The target is the FKBP-type PPIase domain of trigger factor from Leptospira borgpetersenii serovar Hardjo-bovis.

Target sequence: GDIIDMEYTVCEKGQEPKNASNTSNDYHLGHENNLKGFDENLYGLGVGDRKEFSHTFPEDYLQNEVAGKTFEYSVTIKALYVNILP

Starting nanobody, numbered sequentially along the chain: EVQLVESGGGLVQPGGSLRLSCAASGRISSSSNSGWYRQAPGKGRELVAGILALIGITGYADSVKGRFTISRDNAKNTLYLQMNSLRPEDTAVYYCAFAEGSSDTLDESDMDYWGQGTLVTVSS

Structure prediction before any mutation:
């Protein structure tokens, strides 16, 4: 998988995003342990592209804080890198 | 490779405070999950506090809620644990860990990089 830099906002559905965006440097796109369903929204995007999407956790999810909740993401791709290892 | 070095452990009286630091070297995503785990003598390793960074959620073990605060400084690539109101039951080796990915779990089996641990002893 590729490595990307992205900016994003996240909030629980029905709430307004706070005024702060988050930065993810060196995100491993396609890593097998990444949040299920998340990376599929990012494939095909280029630098500067923005995409909004949601992620809903199952109701029986072990992390009670997120179980059954839907989160709204807005992601902007800031950089794309091909394999940076020798 | 990613290497983690914990510091800040030591001997402290009950009711005291310590701040643990975990400096990560190498390339690690700022949205990767991270956390502090501890292992008391004769016990299994347990989650103390962790950050699900991509989700924006922090979690704490019930035994430390209100006393411990986890934080992460992405510019310094450093994870912190502020431990207040320490009790003898908090005596353990504390480990920091980082995941390579950005999952939705803090299970220790999903953590890819581990420090060697720092001992915290709470005793009068």
């Amino acid at each position: 998988g590729d490595i990307i830099d992205m900016e994003y906002t996240v909030c629980e559905k029905g709430q307004e995003p706070k005024n702060a965006s988050n930065t993810s440097n060196d995100y491993h796109l396609g890593h097998e342990n990444n949040l299920k369903g998340f990376d599929e929204n990012l494939y095909g995007l280029g630098v500067g592209d923005r995409k909004e999407f949601s992620h809903t956790f199952p109701e029986d999810y072990l992390q009670n804080e997120v179980a059954g909740k839907t989160f709204e993401y807005s992601v902007t791709i800031k950089a794309l890198y091909v394999n940076i290892l020798p | 490779e990613v290497q983690l070095v914990e510091s800040g452990g030591g001997l402290v009286q009950p009711g005291g405070s310590l701040r643990l630091s975990c400096a990560a070297s190498g390339r690690i995503s700022s949205s990767s999950n991270s956390g502090w785990y501890r292992q008391a003598p004769g016990k299994g390793r347990e989650l103390v506090a962790g950050i699900l960074a991509l989700i924006g959620i922090t979690g704490y073990a019930d035994s430390v809620k209100g006393r411990f605060t986890i934080s992460r400084d992405n510019a310094k690539n450093t994870l912190y644990l502020q431990m207040n109101s320490l009790r003898p039951e908090d005596t353990a080796v504390y480990y920091c860990a980082f995941a390579e990915g950005s999952s939705d779990t803090l299970d220790e089996s999903d953590m890819d990089y581990w420090g060697q641990g720092t001992l915290v002893t709470v005793s009068s």

All structures and effects described here were predicted by computation, and none was measured in an experiment.

The first mutant, A53K+S102G, was predicted to weaken binding relative to the starting nanobody. The backbone of Ala53 in CDR2 had hydrogen-bonded to target Tyr8, and that of Ser102 in CDR3 to target Asn34 and Leu35. The mutant could not be placed reliably on the target, so crowding by lysine and extra flexibility from glycine both remained possible causes.

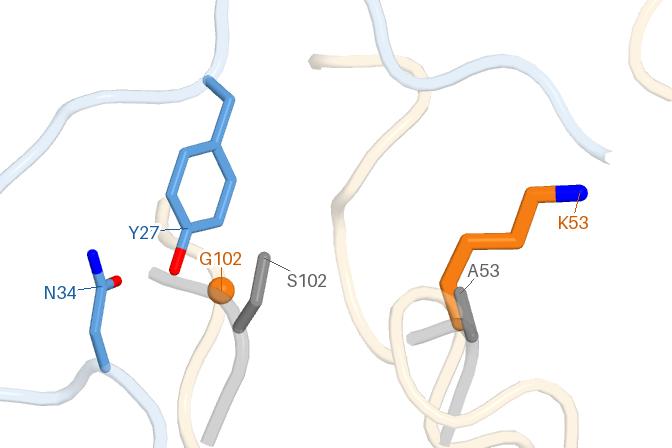
S102G and A53K with target Tyr27 and Asn34; old side chains are gray, new ones orange and target residues blue. These views use one predicted model apiece and draw its polar contacts as dashes; the discussion ignores those that don't recur across predictions.

With I55V in CDR2, the modelled interaction was essentially unchanged, and the starting design was retained. Ile55 had rested against target Leu35 and Phe57; valine kept both partners and also met Phe71. This hydrophobic patch apparently accepted either branched side chain.

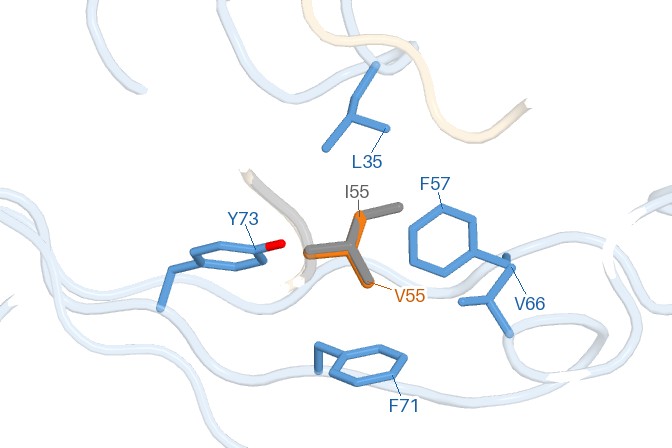
I55V among target Leu35, Phe57, Val66, Phe71 and Tyr73.

S102P was computed to be favorable and became the best design so far. Proline gave up the hydrogen bond to target Asn34, kept the backbone pairing with Leu35 and added packing against Tyr27. Its ring probably supplied a compact nonpolar surface while stiffening CDR3. Nearby, the hydrogen bond to target Tyr8 passed from the backbone of binder Ala53 to that of Leu54.

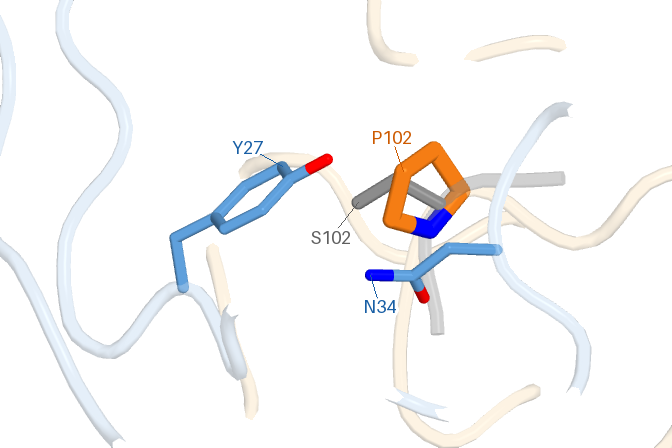
S102P beside target Tyr27 and Asn34.

The predicted effect of G59S, in CDR2, was negative, and it was dropped. Glycine had only grazed target Gln63 and Glu65, whereas serine hydrogen-bonded to Glu65. However, binder Glu100 lost its hold on target His28, and Asp104 its backbone bond to target Asn33. A new local bond may therefore have come at the cost of a poorer fit for CDR3.

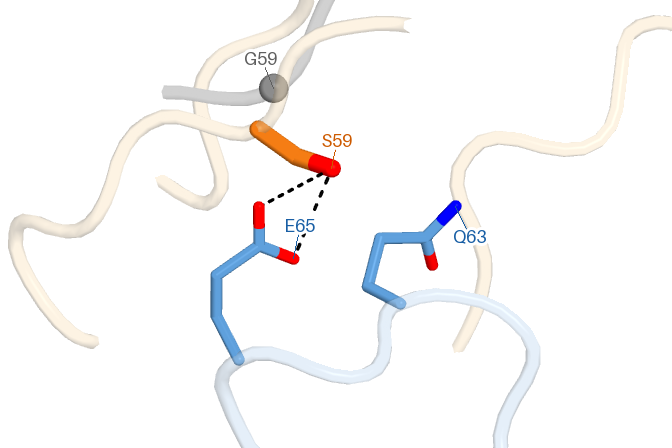
G59S near target Gln63 and Glu65.

The modelled interaction also got weaker with S30H+I55Y+D104Q, which was discarded. Ser30 in CDR1 had bonded to the target backbone at Thr23 and Asn25, Ile55 had sat among target Phe57, Val66 and Phe71, and Asp104 in CDR3 had formed a salt bridge with target Lys36. The mutant enlarged all three side chains and removed that charge, but it gave no dependable structure from which to assign blame.

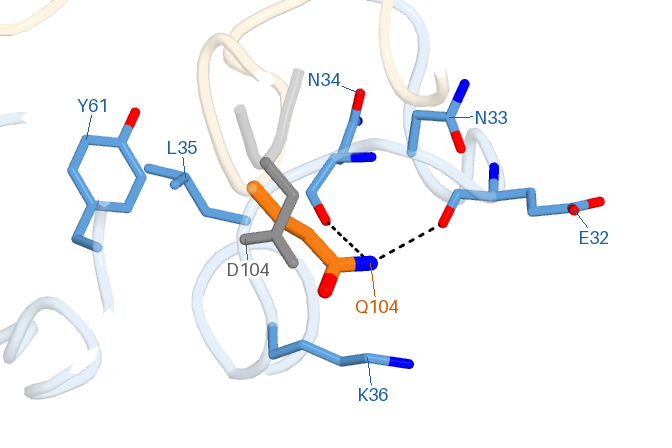
D104Q with the target stretch from Glu32 to Lys36, and Tyr61.

L52F+L106F was predicted to strengthen binding greatly and became the best design so far. In CDR2, Leu52 had touched target Tyr61, Gln63 and Val66; phenylalanine kept Val66 and reached Phe57, plausibly covering this nonpolar surface better. In CDR3, residue 106 exchanged packing on target Gln63 for a backbone hydrogen bond to Tyr61. Binder Ile57 also gained contact with target Phe71, and binder Lys65 a salt bridge with target Glu65. Neither substitution was tested alone, so the gain belonged to the pair.

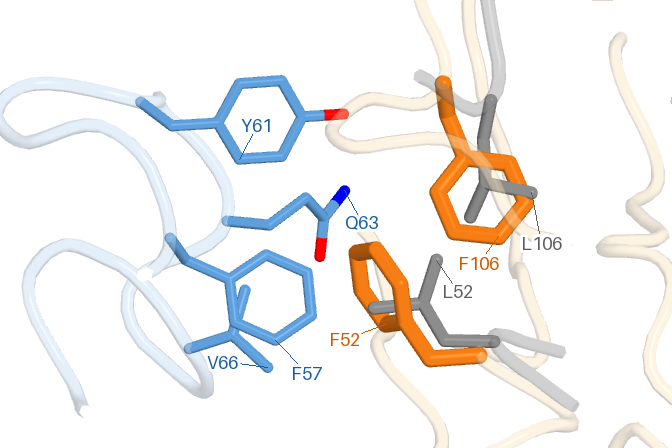
L52F and L106F with target Phe57, Tyr61, Gln63 and Val66.

E100S+P102F+D107M, all in CDR3, was computed to be highly unfavorable and was set aside. Glu100 had hydrogen-bonded to target His28 and lain against His31, Pro102 had fitted against target Tyr27 and Leu35, and Asp107 had lacked a lasting partner. No convincing complex emerged. Shortening residue 100 or enlarging residue 102 could each have dislodged the loop.

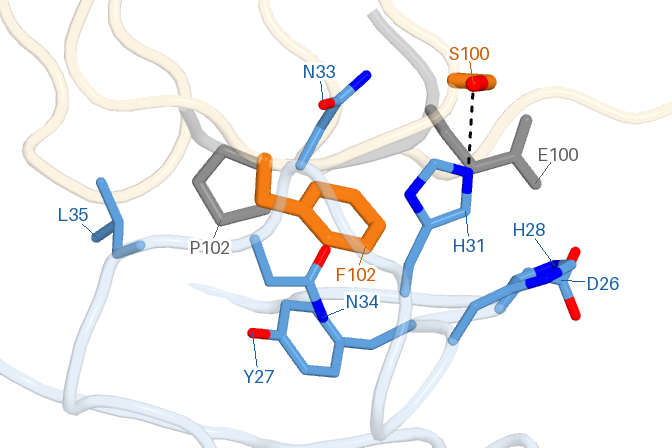
P102F and E100S with target Tyr27, His28, His31, Asn34 and Leu35.

For F52Y+T58S+D112L, the predicted effect was negative, leaving the best design so far in place. Tyr52 met target Phe57 and Val66 just as phenylalanine had, and residue 58 in CDR2 still only brushed target Glu65. Leu112 in CDR3 lost the aspartate's faint contact with target His31 and Asn33, and binder Arg27 no longer packed on target Asp26. A hydroxyl may have been unwelcome on the nonpolar patch, but these small changes did not clearly explain the result.

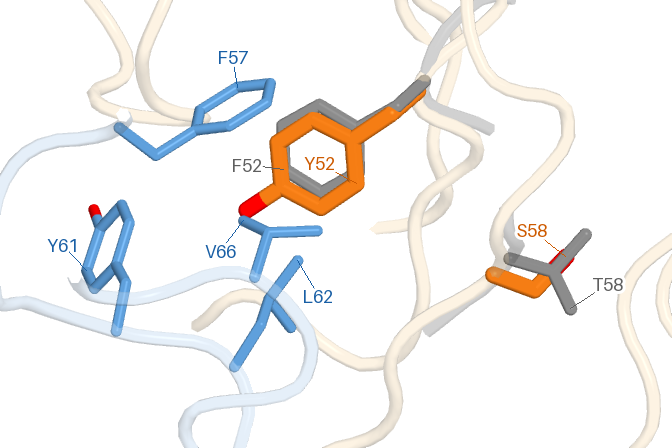
F52Y and T58S with target Phe57, Tyr61, Leu62 and Val66.

R27H in CDR1 was predicted to weaken binding and was not kept. Arginine had lain against target Ile3 and Asp26, while histidine scarcely reached Asp26. A long, positively charged side chain probably suited this acidic spot better than a shorter, largely neutral ring.

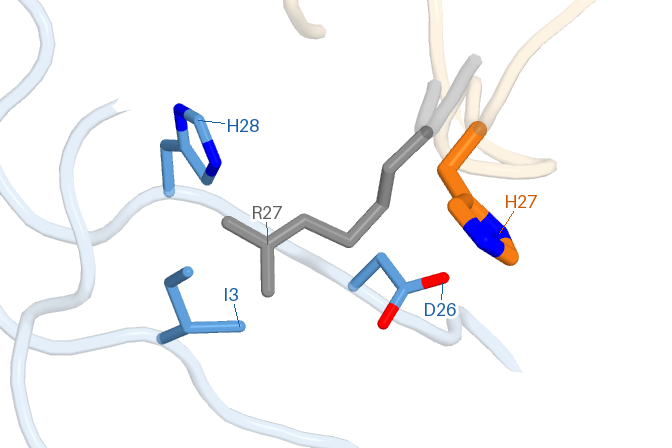
R27H near target Ile3, Asp26 and His28.

R27Y+T58S likewise made the modelled interaction weaker and was rejected. Tyrosine hydrogen-bonded to target Asp26 and the backbone of Asn25, while Ser58 remained marginal. Yet binder Ser30 lost backbone-directed bonds to target Thr23 and Asn25, and binder Leu54 exchanged target Tyr73 for Leu35. The new bonds seemed not to repay the lost charge and displaced contacts, although T58S may have contributed.

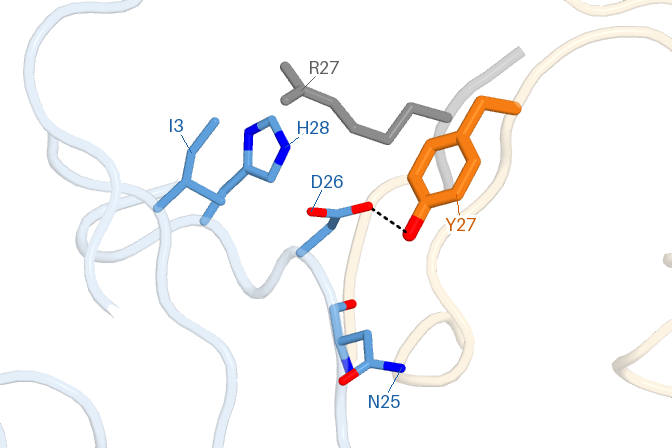
R27Y with target Ile3, Asn25, Asp26 and His28.

G59Y+D104P had a large negative predicted effect and went no further. Tyr59 gained packing on target Gln63 and Glu65. Asp104 had by now been lying against target Leu35 and Pro58, hydrogen-bonded to His55 and the backbone of Lys36; proline replaced all this with packing on Tyr61. Binder Pro102 also lost its grip on target Leu35, suggesting that the mutant had disturbed the seating of CDR3.

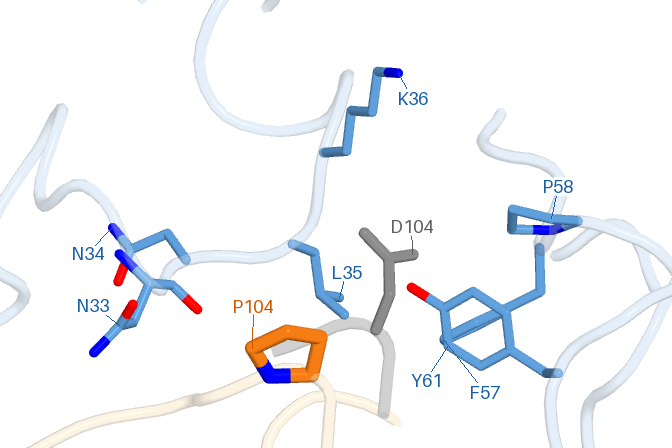
D104P with target Leu35, Lys36, Phe57, Pro58 and Tyr61.

F52L+I55V+E100Q was predicted to weaken binding sharply and was not carried forward. Leu52 still touched target Phe57 and Val66 and added Tyr61, while Val55 and Gln100 kept their predecessors' partners. Elsewhere, binder Ile57 lost target Phe71, binder Lys65 its salt bridge, and binder Asp104 its bond to target His55. Since I55V had been neutral earlier, losing the ring at 52 or the charge at 100 was the likelier cause.

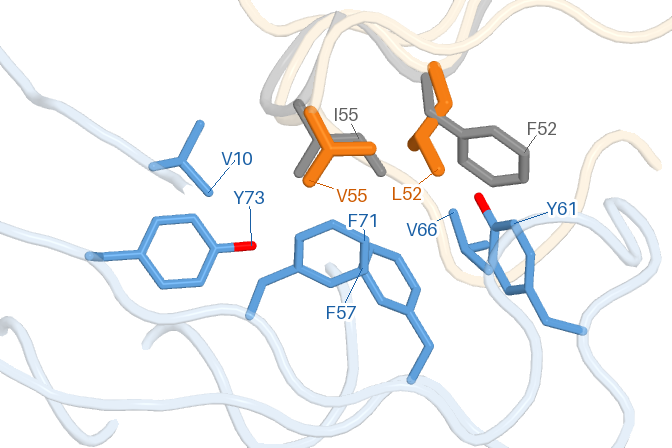
I55V and F52L with target Phe57, Tyr61, Val66 and Phe71.

The modelled interaction got stronger with S29G+I55V+S103T, which became the best design so far. Gly29 in CDR1 gave up a hydrogen bond to the backbone of target Asn25, and Val55 stayed against target Phe57 and Phe71. In CDR3, threonine packed on target Asn33, which serine had only skimmed, and binder Ile57 gained contact with target Glu65. Threonine's extra methyl group may have helped, but its contribution was not isolated.

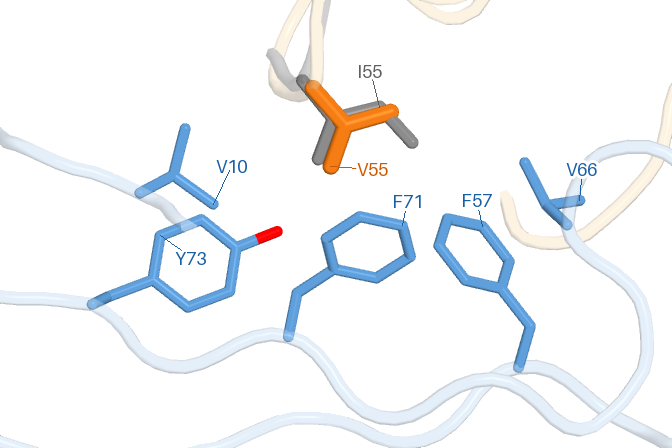
I55V with target Val10, Phe57, Val66, Phe71 and Tyr73.

V55L+D104Y was computed to be strongly unfavorable and was abandoned. Leucine extended to target Val10 while keeping Phe57 and Phe71, but binder Phe52 and Ile57 both lost target Val66, and Ile57 also lost Phe71. Tyr104 retained target Pro58 and bonded through its backbone to Tyr61, but lacked the aspartate's bonds to Lys36 and His55. The larger side chains may have pushed their neighbors out of place.

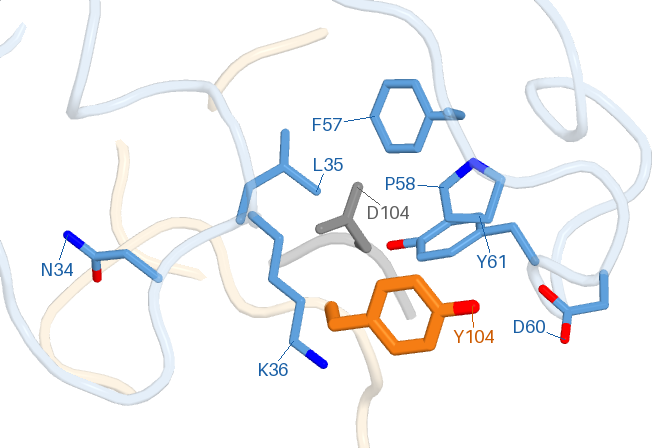
D104Y with target Leu35, Lys36, Phe57, Pro58 and Tyr61.

G29S+D107N left predicted binding about the same, so the best design so far stood. Serine restored the hydrogen bond to the backbone of target Asn25, and residue 107 shifted its glancing contact from target Tyr61 to Asp60. Binder Ile57 and Thr105 lost packing on target Glu65 and Tyr61, respectively. Unless opposing effects cancelled, neither substituted position mattered much.

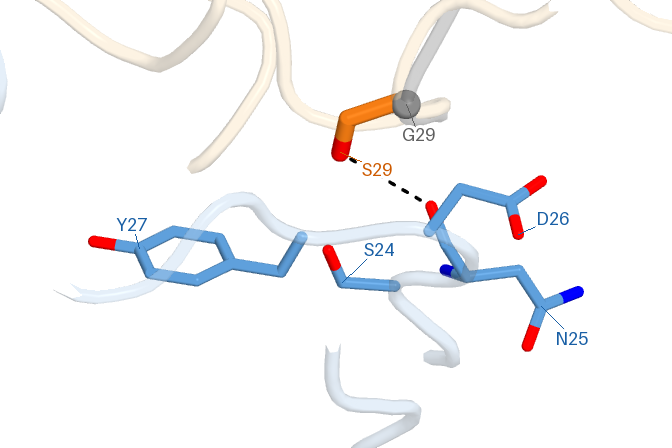
G29S beside target Ser24, Asn25, Asp26 and Tyr27.

With G29S+D104S+T105Y, the modelled interaction became much weaker, and the mutant was discarded. Ser29 hydrogen-bonded to target Ser24 and Asn25, and Tyr105 in CDR3 lay against target Pro58 and Asp60 instead of Tyr61. Ser104 kept only target Pro58, losing Leu35, Lys36 and His55. Every replacement of Asp104 had accompanied a predicted loss, which pointed to the value of its carboxylate, though none was made alone.

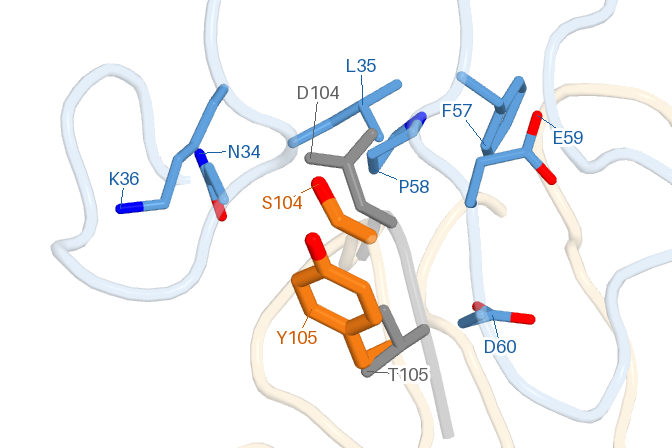
D104S and T105Y with target Leu35, Lys36, Pro58 and Asp60.

L54A+T58N was predicted to weaken binding severely and was not retained. Leu54 in CDR2 had nestled among target Tyr8 and Tyr73, both on strands, and the helical Phe38, whereas Thr58 had made little contact. The mutant's position on the target was uncertain. Alanine probably left this aromatic pocket underfilled, although an effect of Asn58 could not be excluded.

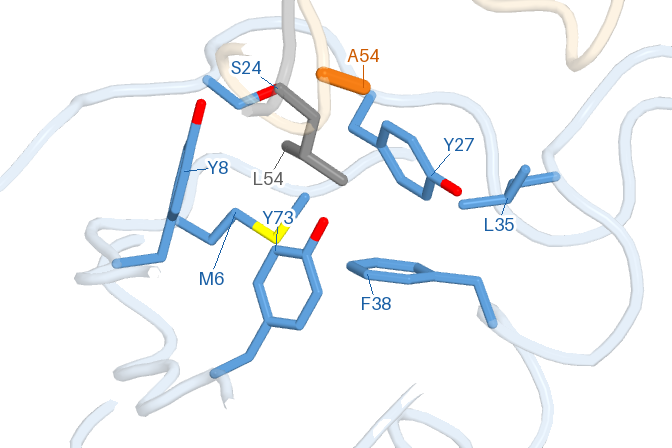
L54A with target Tyr8, Tyr27, Leu35, Phe38 and Tyr73.

P102L was computed to be markedly unfavorable and was also dropped. Proline had packed against target Tyr27 and Leu35 while pairing with the Leu35 backbone; with leucine, no trustworthy arrangement was found. Hydrophobicity alone was evidently insufficient here, and proline's compact shape or its restraint of the backbone probably mattered.

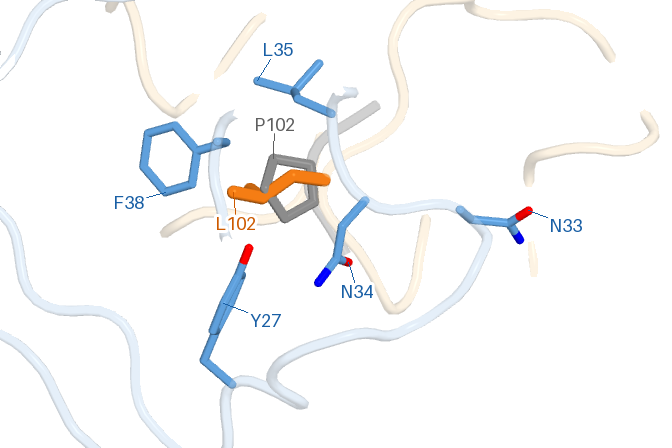
P102L with target Tyr27, Asn33, Asn34, Leu35 and Phe38.

The best design overall carried S29G+L52F+I55V+S102P+S103T+L106F. It had a confidently modelled interface and was predicted to bind far more strongly than the starting nanobody.

Final sequence: EVQLVESGGGLVQPGGSLRLSCAASGRIGSSSNSGWYRQAPGKGRELVAGIFALVGITGYADSVKGRFTISRDNAKNTLYLQMNSLRPEDTAVYYCAFAEGPTDTFDESDMDYWGQGTLVTVSS

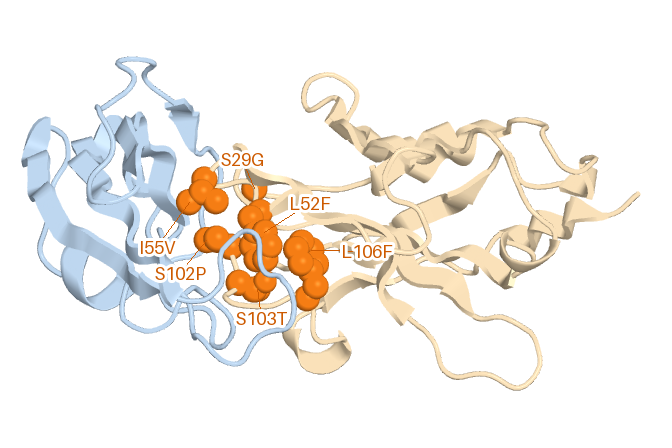
The final complex, with the target pale blue, the binder pale orange and side chains that differ from the start as orange spheres.

The predictions favored a binder that covered the target's aromatic surface with well-fitted nonpolar side chains from CDR2. These were leucine at 54 in the pocket of target Tyr8, Phe38 and Tyr73, and phenylalanine at 52, valine or isoleucine at 55 and isoleucine at 57 over target Phe57, Val66 and Phe71.

In CDR3, they favored proline at 102 against target Tyr27 and Leu35, flanked by acidic residues: Glu100 at target His28 and His31, and Asp104 at target His55 and the Lys36 backbone. Thr103 and Phe106, lying on target Asn33 and Gln63, belonged to favorable combinations but were never assessed alone. In CDR1, the preferred design kept Arg27 opposite target Asp26 and small hydroxyl side chains at 30 and 31 along the target segment from Thr23 to Asn25.

The predictions argued against leucine at 102, histidine at 27 and serine at 59. Less directly, they argued against shrinking Leu54, enlarging residue 55 and replacing Phe52, Glu100 or Asp104. New contacts were generally not favored when they came at the expense of established ones.